Side-chain swaps in a minibinder for leucyl/phenylalanyl-tRNA--protein transferase

The target was leucyl/phenylalanyl-tRNA--protein transferase from Pectobacterium atrosepticum.

Target sequence: MRLYQLSPQSLQFPDPNHALDNPNGLLAVGGDLSVARLKVAYRQGIFPWFSPGEPILWWSPNPRAVLLPGELHLSRSMKKFLKRHTFHATLNQAFDDVIHACAQEHHDGTWITPDIISAYRQLHQVGKAHSVEVWHNGALVGGLYGIEQGRLFCGESMFSRMDNASKYALLAFQQHFIRHGGHLIDCQVLNSHTASLGVSEIPRVRFLQQLSQWQDIAVEEGCWLPQQLAEPAF

Starting binder sequence: FRRAPNPRVREYLLEYDPDTDTFTIDDEEVTREEYDRYDGGPGYYTYIDENGEEIAMRLVPLDE

Predicted starting complex, target first:
Amino acid sequence: MRLYQLSPQSLQFPDPNHALDNPNGLLAVGGDLSVARLKVAYRQGIFPWFSPGEPILWWSPNPRAVLLPGELHLSRSMKKFLKRHTFHATLNQAFDDVIHACAQEHHDGTWITPDIISAYRQLHQVGKAHSVEVWHNGALVGGLYGIEQGRLFCGESMFSRMDNASKYALLAFQQHFIRHGGHLIDCQVLNSHTASLGVSEIPRVRFLQQLSQWQDIAVEEGCWLPQQLAEPAF
Amino acid sequence: FRRAPNPRVREYLLEYDPDTDTFTIDDEEVTREEYDRYDGGPGYYTYIDENGEEIAMRLVPLDE
Repeated sequence: MRLYQLSPQSLQFPDPNHALDNPNGLLAVGGDLSVARLKVAYRQGIFPWFSPGEPILWWSPNPRAVLLPGELHLSRSMKKFLKRHTFHATLNQAFDDVIHACAQEHHDGTWITPDIISAYRQLHQVGKAHSVEVWHNGALVGGLYGIEQGRLFCGESMFSRMDNASKYALLAFQQHFIRHGGHLIDCQVLNSHTASLGVSEIPRVRFLQQLSQWQDIAVEEGCWLPQQLAEPAF
Repeated sequence: FRRAPNPRVREYLLEYDPDTDTFTIDDEEVTREEYDRYDGGPGYYTYIDENGEEIAMRLVPLDE
């Protein structure tokens, strides 16, 4: 089996269609986490994902997990919660707090190393990374962060300190994003949590076609400004 | 959205010193037979498959 080694002298990636089937989507190793390299990677549907003590690993899975407009699933318990909700959501108000919470709040956050946090803070500073915050009684209780690709959004990680807080973050954000011309949310890989939210899988070739079509088309003005998000409709 | 990756990947450094006719993996001297299992590439990584088996992945320079 073949794994491409990135050059320190170039930002180039191999064709994402050459990623391994097993492990699913492993494409390349090495390089760096510079803003320039991360921008090139995300434009090609490639993302970094690795554990502490491992080299930098780069992935493009097949199939690719996505959340499409109108496909977010609301369980009966979530609908009941929303009738009596005490949360509100904001955009781009506390990026640092959100990414640190993702690194700390669950067992699987260990891939969000200090180097990842530093790199994605720089992406936030240049307007490529965005955060959603969920507040309850003035406390940050949930959220998510991800990467803008025009009319796509690549969701990186989410956290929840109260039941439903990460689900509320995704619901409020998706409605806001669609209202501004957003096309889909890239979720990369399917797991039981994202499947319960209505995330589905499409062939990688179809995802890459969508990415190529929509990544250079901006969302409507004001989409990414720091702001309170509208209460979700359901 | 991602959780911790399932595969565990390790890098192995393969070296041959023609002056001493020695083969090393991660600075440990090995037999030629042990070295040749890695197909003589610049190095390789391993991952743990779904059956718990360690599978070798050969490194390929991007310009190949």

However plausible they look, the structures and binding effects described here were computed, not measured.

The first design swapped binder Arg3 to Gln, Ala4 to Tyr and Pro5 to Ile. Arg3 and Ala4 had made backbone hydrogen bonds to target Trp49 and Asp108 respectively, while Pro5 had rested against target Trp49, Phe50 and Trp111. The swaps had essentially no effect on predicted binding. No reliable pose emerged to show why, and the starting binder remained the running best.

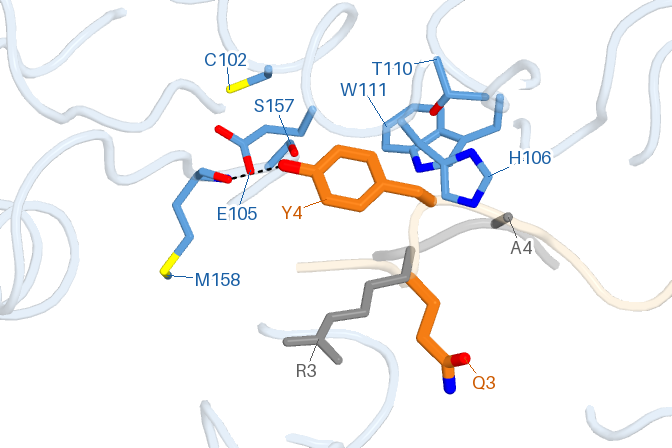
Binder Ala4 to Tyr and Arg3 to Gln near target His106, Trp111 and Met158, with old side chains gray, new ones orange and target residues blue. The close-ups each come from a single predicted structure, whose polar contacts are dashed; a bond that most other predictions lack is treated as absent in the text.

Next came binder Arg2 to Trp, Tyr45 to Leu and Leu59 to Val. Arg2 had formed a salt bridge with target Glu156 amid aromatic side chains, and both strand residues, Tyr45 and Leu59, had touched target Leu3. Following these swaps, the modelled complex showed roughly unchanged binding, and they were dropped. Trp cannot make that salt bridge, but the pose was too uncertain to reveal any compensation.

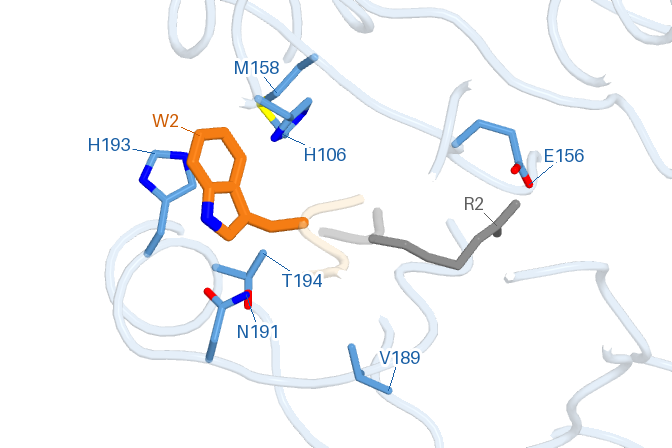
Binder Arg2 to Trp, with target His106, Glu156 and Met158.

Binder Ala4 to Phe altered a loop residue that had met target Asp108 only through its backbone. Per the model, this probably did not alter affinity. The ring lay against target His106 and Asp108 through Trp111, while neighbouring binder residues lost some packing. Gains and losses may have cancelled, and Ala stayed.

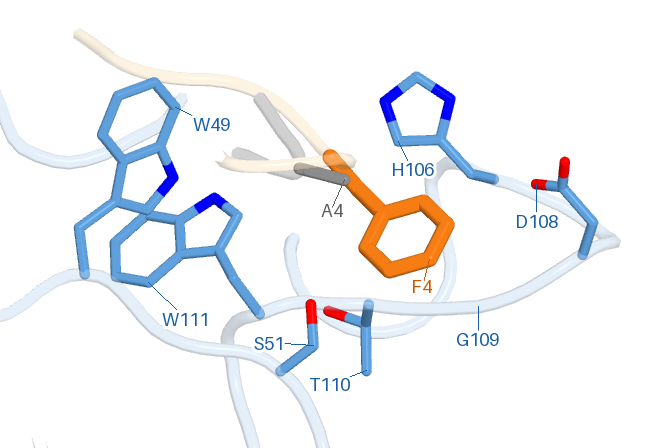
Binder Ala4 to Phe, with target His106, Asp108 and Trp111.

Binder Pro5 to Trp enlarged the residue sitting on target Trp49, Phe50 and Trp111. It appeared to have no real effect on computed binding and was not kept. The indole touched target Trp49, Ser51 and Trp59 and hydrogen-bonded to Glu54. However, the pose shifted and binder Arg2 lost its hydrogen bond to target Pro48, perhaps offsetting those contacts.

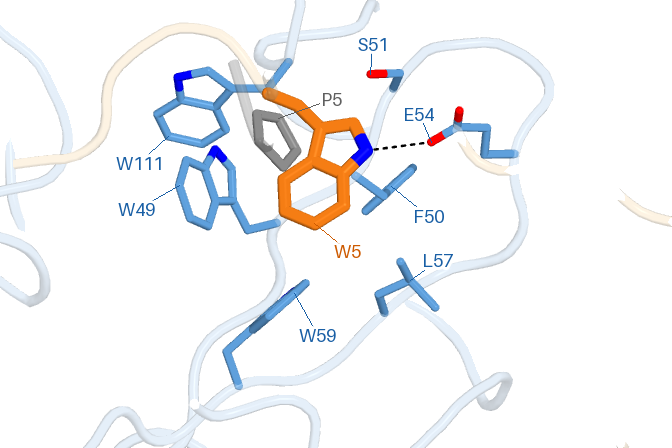
Binder Pro5 to Trp, with target Trp49, Glu54 and Trp59.

Another design combined binder Ala4 to Pro, Met57 to Phe and Arg58 to Leu. Ala4 had bonded to the backbone of target Asp108, Met57 had nestled against target Met1, Leu20 and Leu26, and Arg58 had paired backbones with target Met1 and Leu3. Against the running best, predicted binding was weaker, so the set was discarded. There was no dependable pose. Proline lacks an amide hydrogen and restricts the backbone, which might have disturbed the loop, but no swap could be singled out.

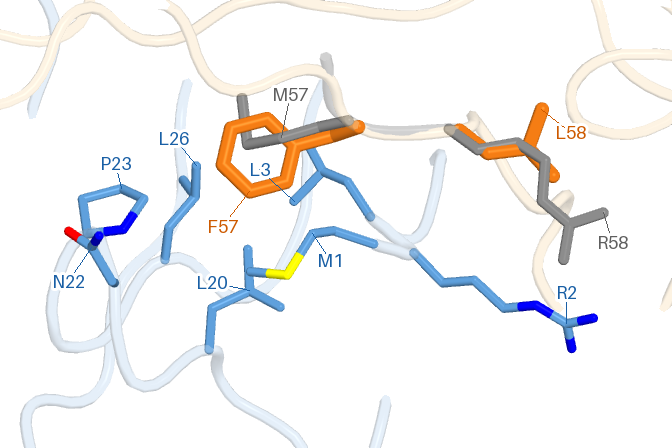
Binder Met57 to Phe and Arg58 to Leu, with target Met1, Arg2, Leu3 and Leu20.

Binder Met57 to Tyr was then tried alone, at the same greasy patch of target Met1, Leu20 and Leu26. It left predicted binding about where it was. The ring could not be placed with confidence, and Met stayed.

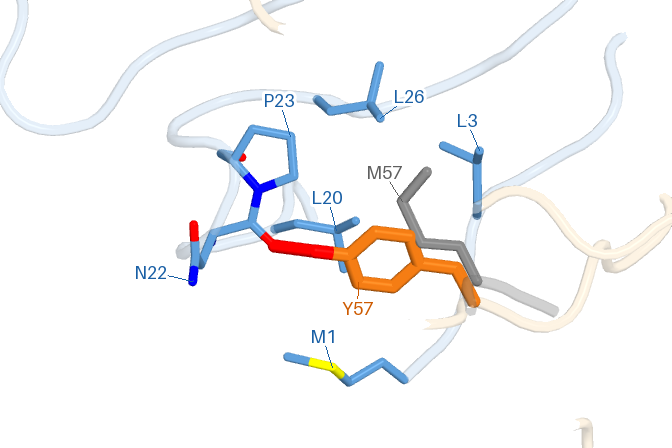
Binder Met57 to Tyr, with target Met1, Leu20 and Leu26.

Binder Arg2 to Tyr, Arg3 to Tyr and Arg58 to Phe traded charges for rings. Arg2 had paired with target Glu156, Arg3 had leaned on target Asp108, and Arg58 had sat near the like charge of the target's own Arg2. Following the swaps, the complex showed impaired binding in the prediction, and none was retained. The geometry was unresolved. Losing the salt bridge may have contributed, though the earlier design with Trp2 had given it up without an overall penalty.

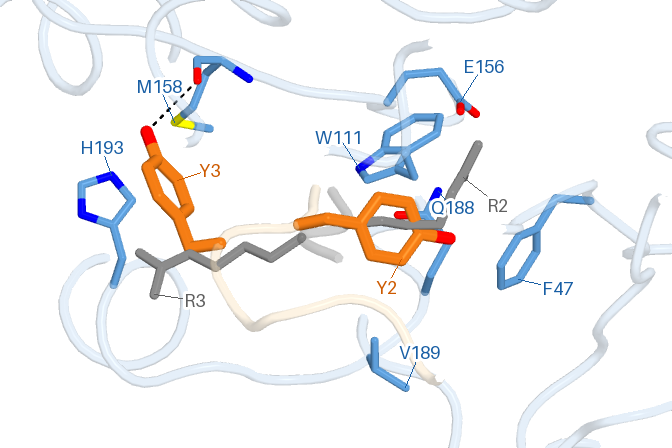
Binder Arg2 to Tyr and Arg3 to Tyr, with target Phe47, Trp111 and Glu156.

Binder Met57 to Leu put a branched side chain where a flexible one had touched target Met1, Leu20 and Leu26. According to the model, affinity probably did not change, and the running best stood. No trustworthy pose was available, but the position seemed tolerant of different, largely hydrophobic shapes.

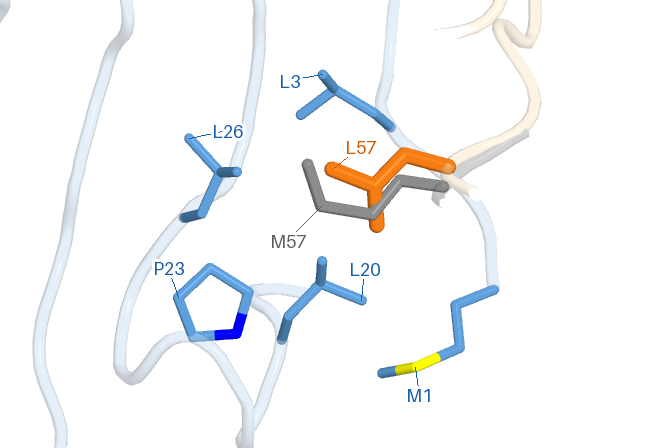
Binder Met57 to Leu, with target Met1, Leu3 and Leu20.

The next design carried binder Phe1 to Met, Arg37 to Ala and Ile55 to Leu. Phe1 had occupied a pocket including target Leu144, Met158, Leu170 and Cys187. Ile55 had touched target Met1, and Arg37, in the helix, had no lasting contact. The swaps appeared to leave computed binding unaffected and were set aside. Met might suit that hydrophobic pocket too, although the pose was too doubtful to tell.

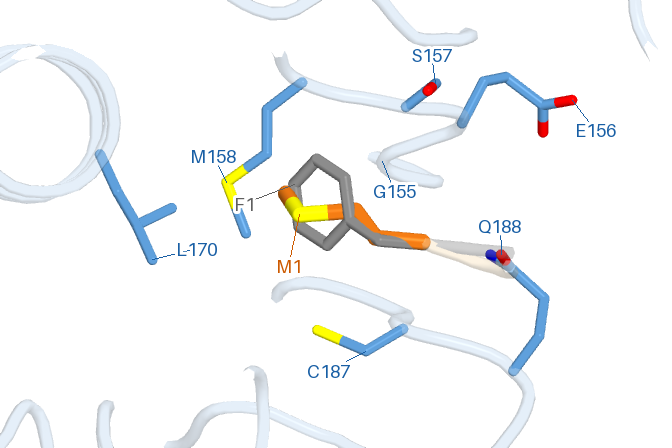
Binder Phe1 to Met, with target Met158, Leu170 and Cys187.

Binder Tyr47 to Phe removed the hydroxyl from a strand residue that had touched target Met1, Asn22 and Pro23 and hydrogen-bonded to Asn22. Versus the running best, predicted binding was about equivalent, and Tyr stayed. The pose was uncertain, but the result suggested that the hydroxyl contributed little.

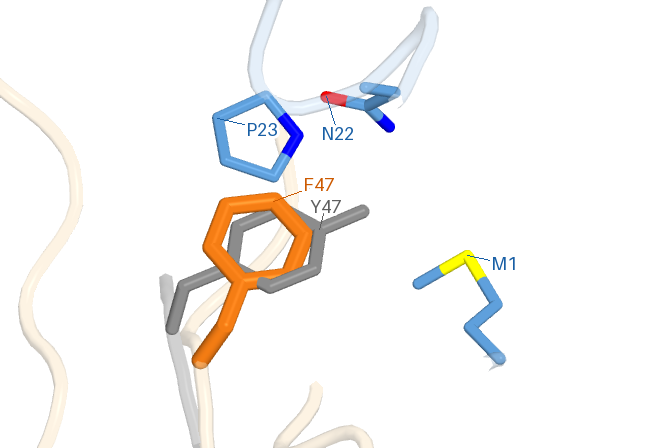
Binder Tyr47 to Phe, with target Met1, Asn22 and Pro23.

Binder Phe1 to Met was then combined with Tyr45 to Leu and Glu50 to Ala. Phe1 had filled its hydrophobic pocket, Tyr45 had covered target Leu3, Val29 and Pro55, and Glu50 had no consistent partner. The swaps weakened predicted binding and were dropped. Trimming two aromatic contacts together may have cost too much, but without a reliable pose, or a separate test of Ala50, that remained a guess.

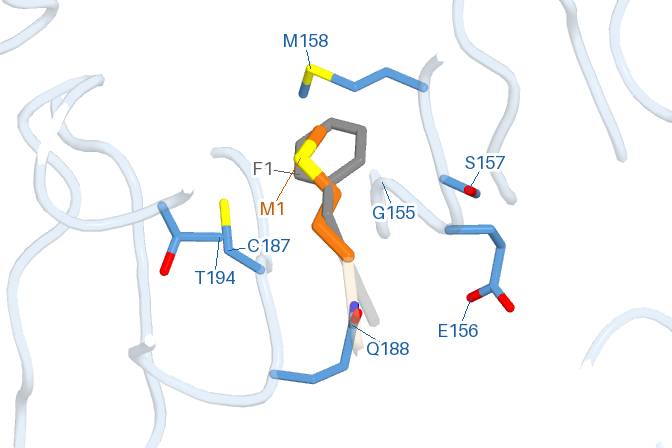
Binder Phe1 to Met, with target Met158, Cys187 and Gln188.

Binder Tyr38 to Trp enlarged a helix residue that had made no persistent contact with the target. Following the swap, the modelled complex showed improved binding, and this design became the running best. Trp38 had no regular target partner either, so direct contacts did not explain the gain. An effect on the binder's own fold was one possibility.

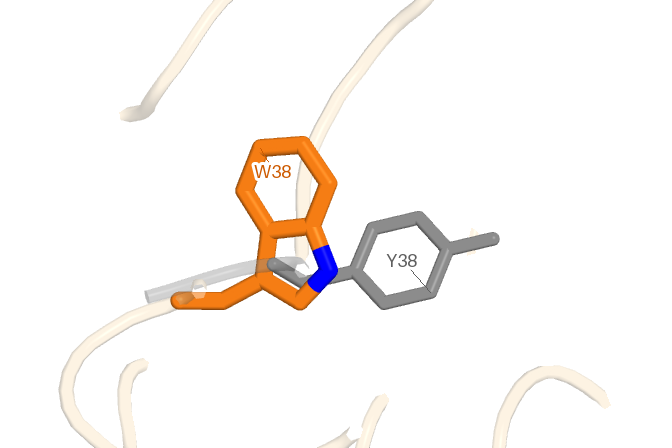
Binder Tyr38 to Trp, with the old binder laid onto the new pose and no target residue close enough to draw.

Binder Arg3 to Ile was made in that background, where Arg3 had formed a salt bridge with target Asp108 and touched Asn191 and His193. Per the model, the swap probably boosted affinity, and it was carried forward. Ile3 rested against target His106 and Met158, and its backbone hydrogen-bonded to His106. The backbones of binder Arg2 and Ala4 gained bonds to target Ser157 and Trp49 respectively. A compact hydrophobic side chain may have seated the loop better, outweighing the lost charge pair.

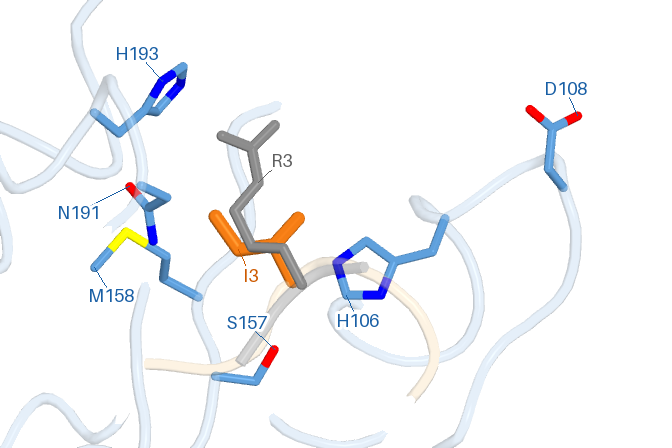
Binder Arg3 to Ile, with target His106, Asp108 and Met158.

Binder Met57 to Phe was next tested alone, where Met had still touched target Met1, Leu20 and Leu26. It appeared to have no effect on predicted binding and was not kept. The ring reached target Pro23 instead of Leu26, and binder Tyr47 lost its bond to the backbone of target Asn22, which suggested a roughly even trade.

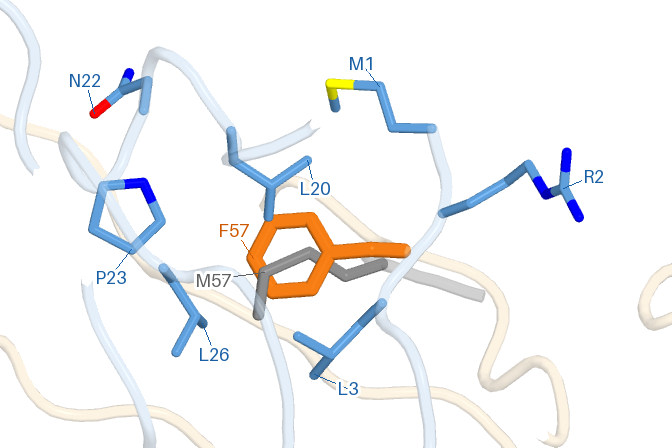
Binder Met57 to Phe, with target Met1, Leu20, Pro23 and Leu26.

Another design joined binder Pro7 to Arg, Tyr45 to Leu and Met57 to Leu. Pro7, in the loop, had touched target Pro23, Trp49 and Trp59. Tyr45 had covered target Leu3, Val29 and Pro55, and Met57 had met target Met1, Leu20 and Leu26. Against the running best, predicted binding was stronger, and all three were kept. Arg7 formed a salt bridge with target Glu54, hydrogen-bonded to the Trp49 backbone and lay against Trp59. Leu45 retained only target Val29, while Leu57 touched target Met1, Leu3 and Leu20. Binder Ile3 also moved from target His106 to Asp108. The new charge pair was a plausible contributor, but Arg7 was never tested alone.

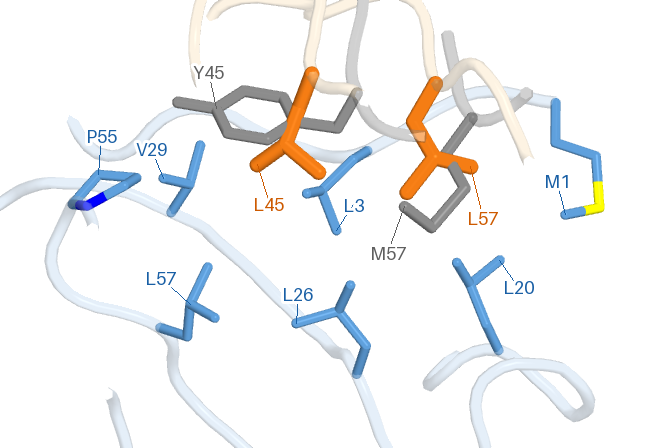
Binder Met57 to Leu and Tyr45 to Leu, with target Met1, Leu3, Leu20 and Val29.

That design was the overall best, carrying Ile3, Arg7, Trp38, Leu45 and Leu57. It was predicted to bind far better than the start, with moderate confidence in the modelled interface.

Final binder sequence: FRIAPNRRVREYLLEYDPDTDTFTIDDEEVTREEYDRWDGGPGYLTYIDENGEEIALRLVPLDE

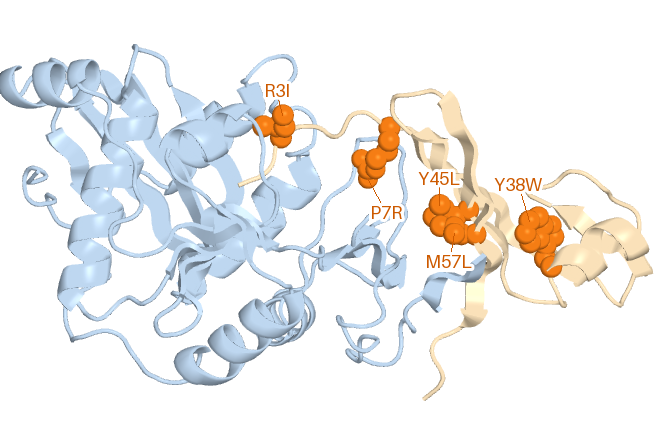
The final complex, with the target pale blue, the binder pale orange and side chains that differ from the start as orange spheres.

Overall, the predictions favored a binder that gripped this target in two places. In the binder's N-terminal loop, that meant hydrophobic Phe1 in the pocket around target Leu144 and Met158, and positive Arg2 and Arg7 facing target Glu156 and Glu54. A branched hydrophobic residue suited binder position 3, while extra bulk at positions 4 and 5 brought no benefit. In the binder's sheet, the predictions favored backbone pairing of residues 58, 60 and the adjoining 62 with target Met1, Leu3 and Gln5, supported by largely hydrophobic side chains at binder positions 45, 47, 57 and 59. Away from the interface, they preferred Trp to Tyr at position 38. The combinations to avoid were Pro4 with Phe57 and Leu58, Tyr2 and Tyr3 with Phe58, and Met1 with Leu45 and Ala50, all in the binder. Both designs that replaced binder Arg58 were predicted to bind more weakly, so keeping it looked prudent, though its role was never isolated.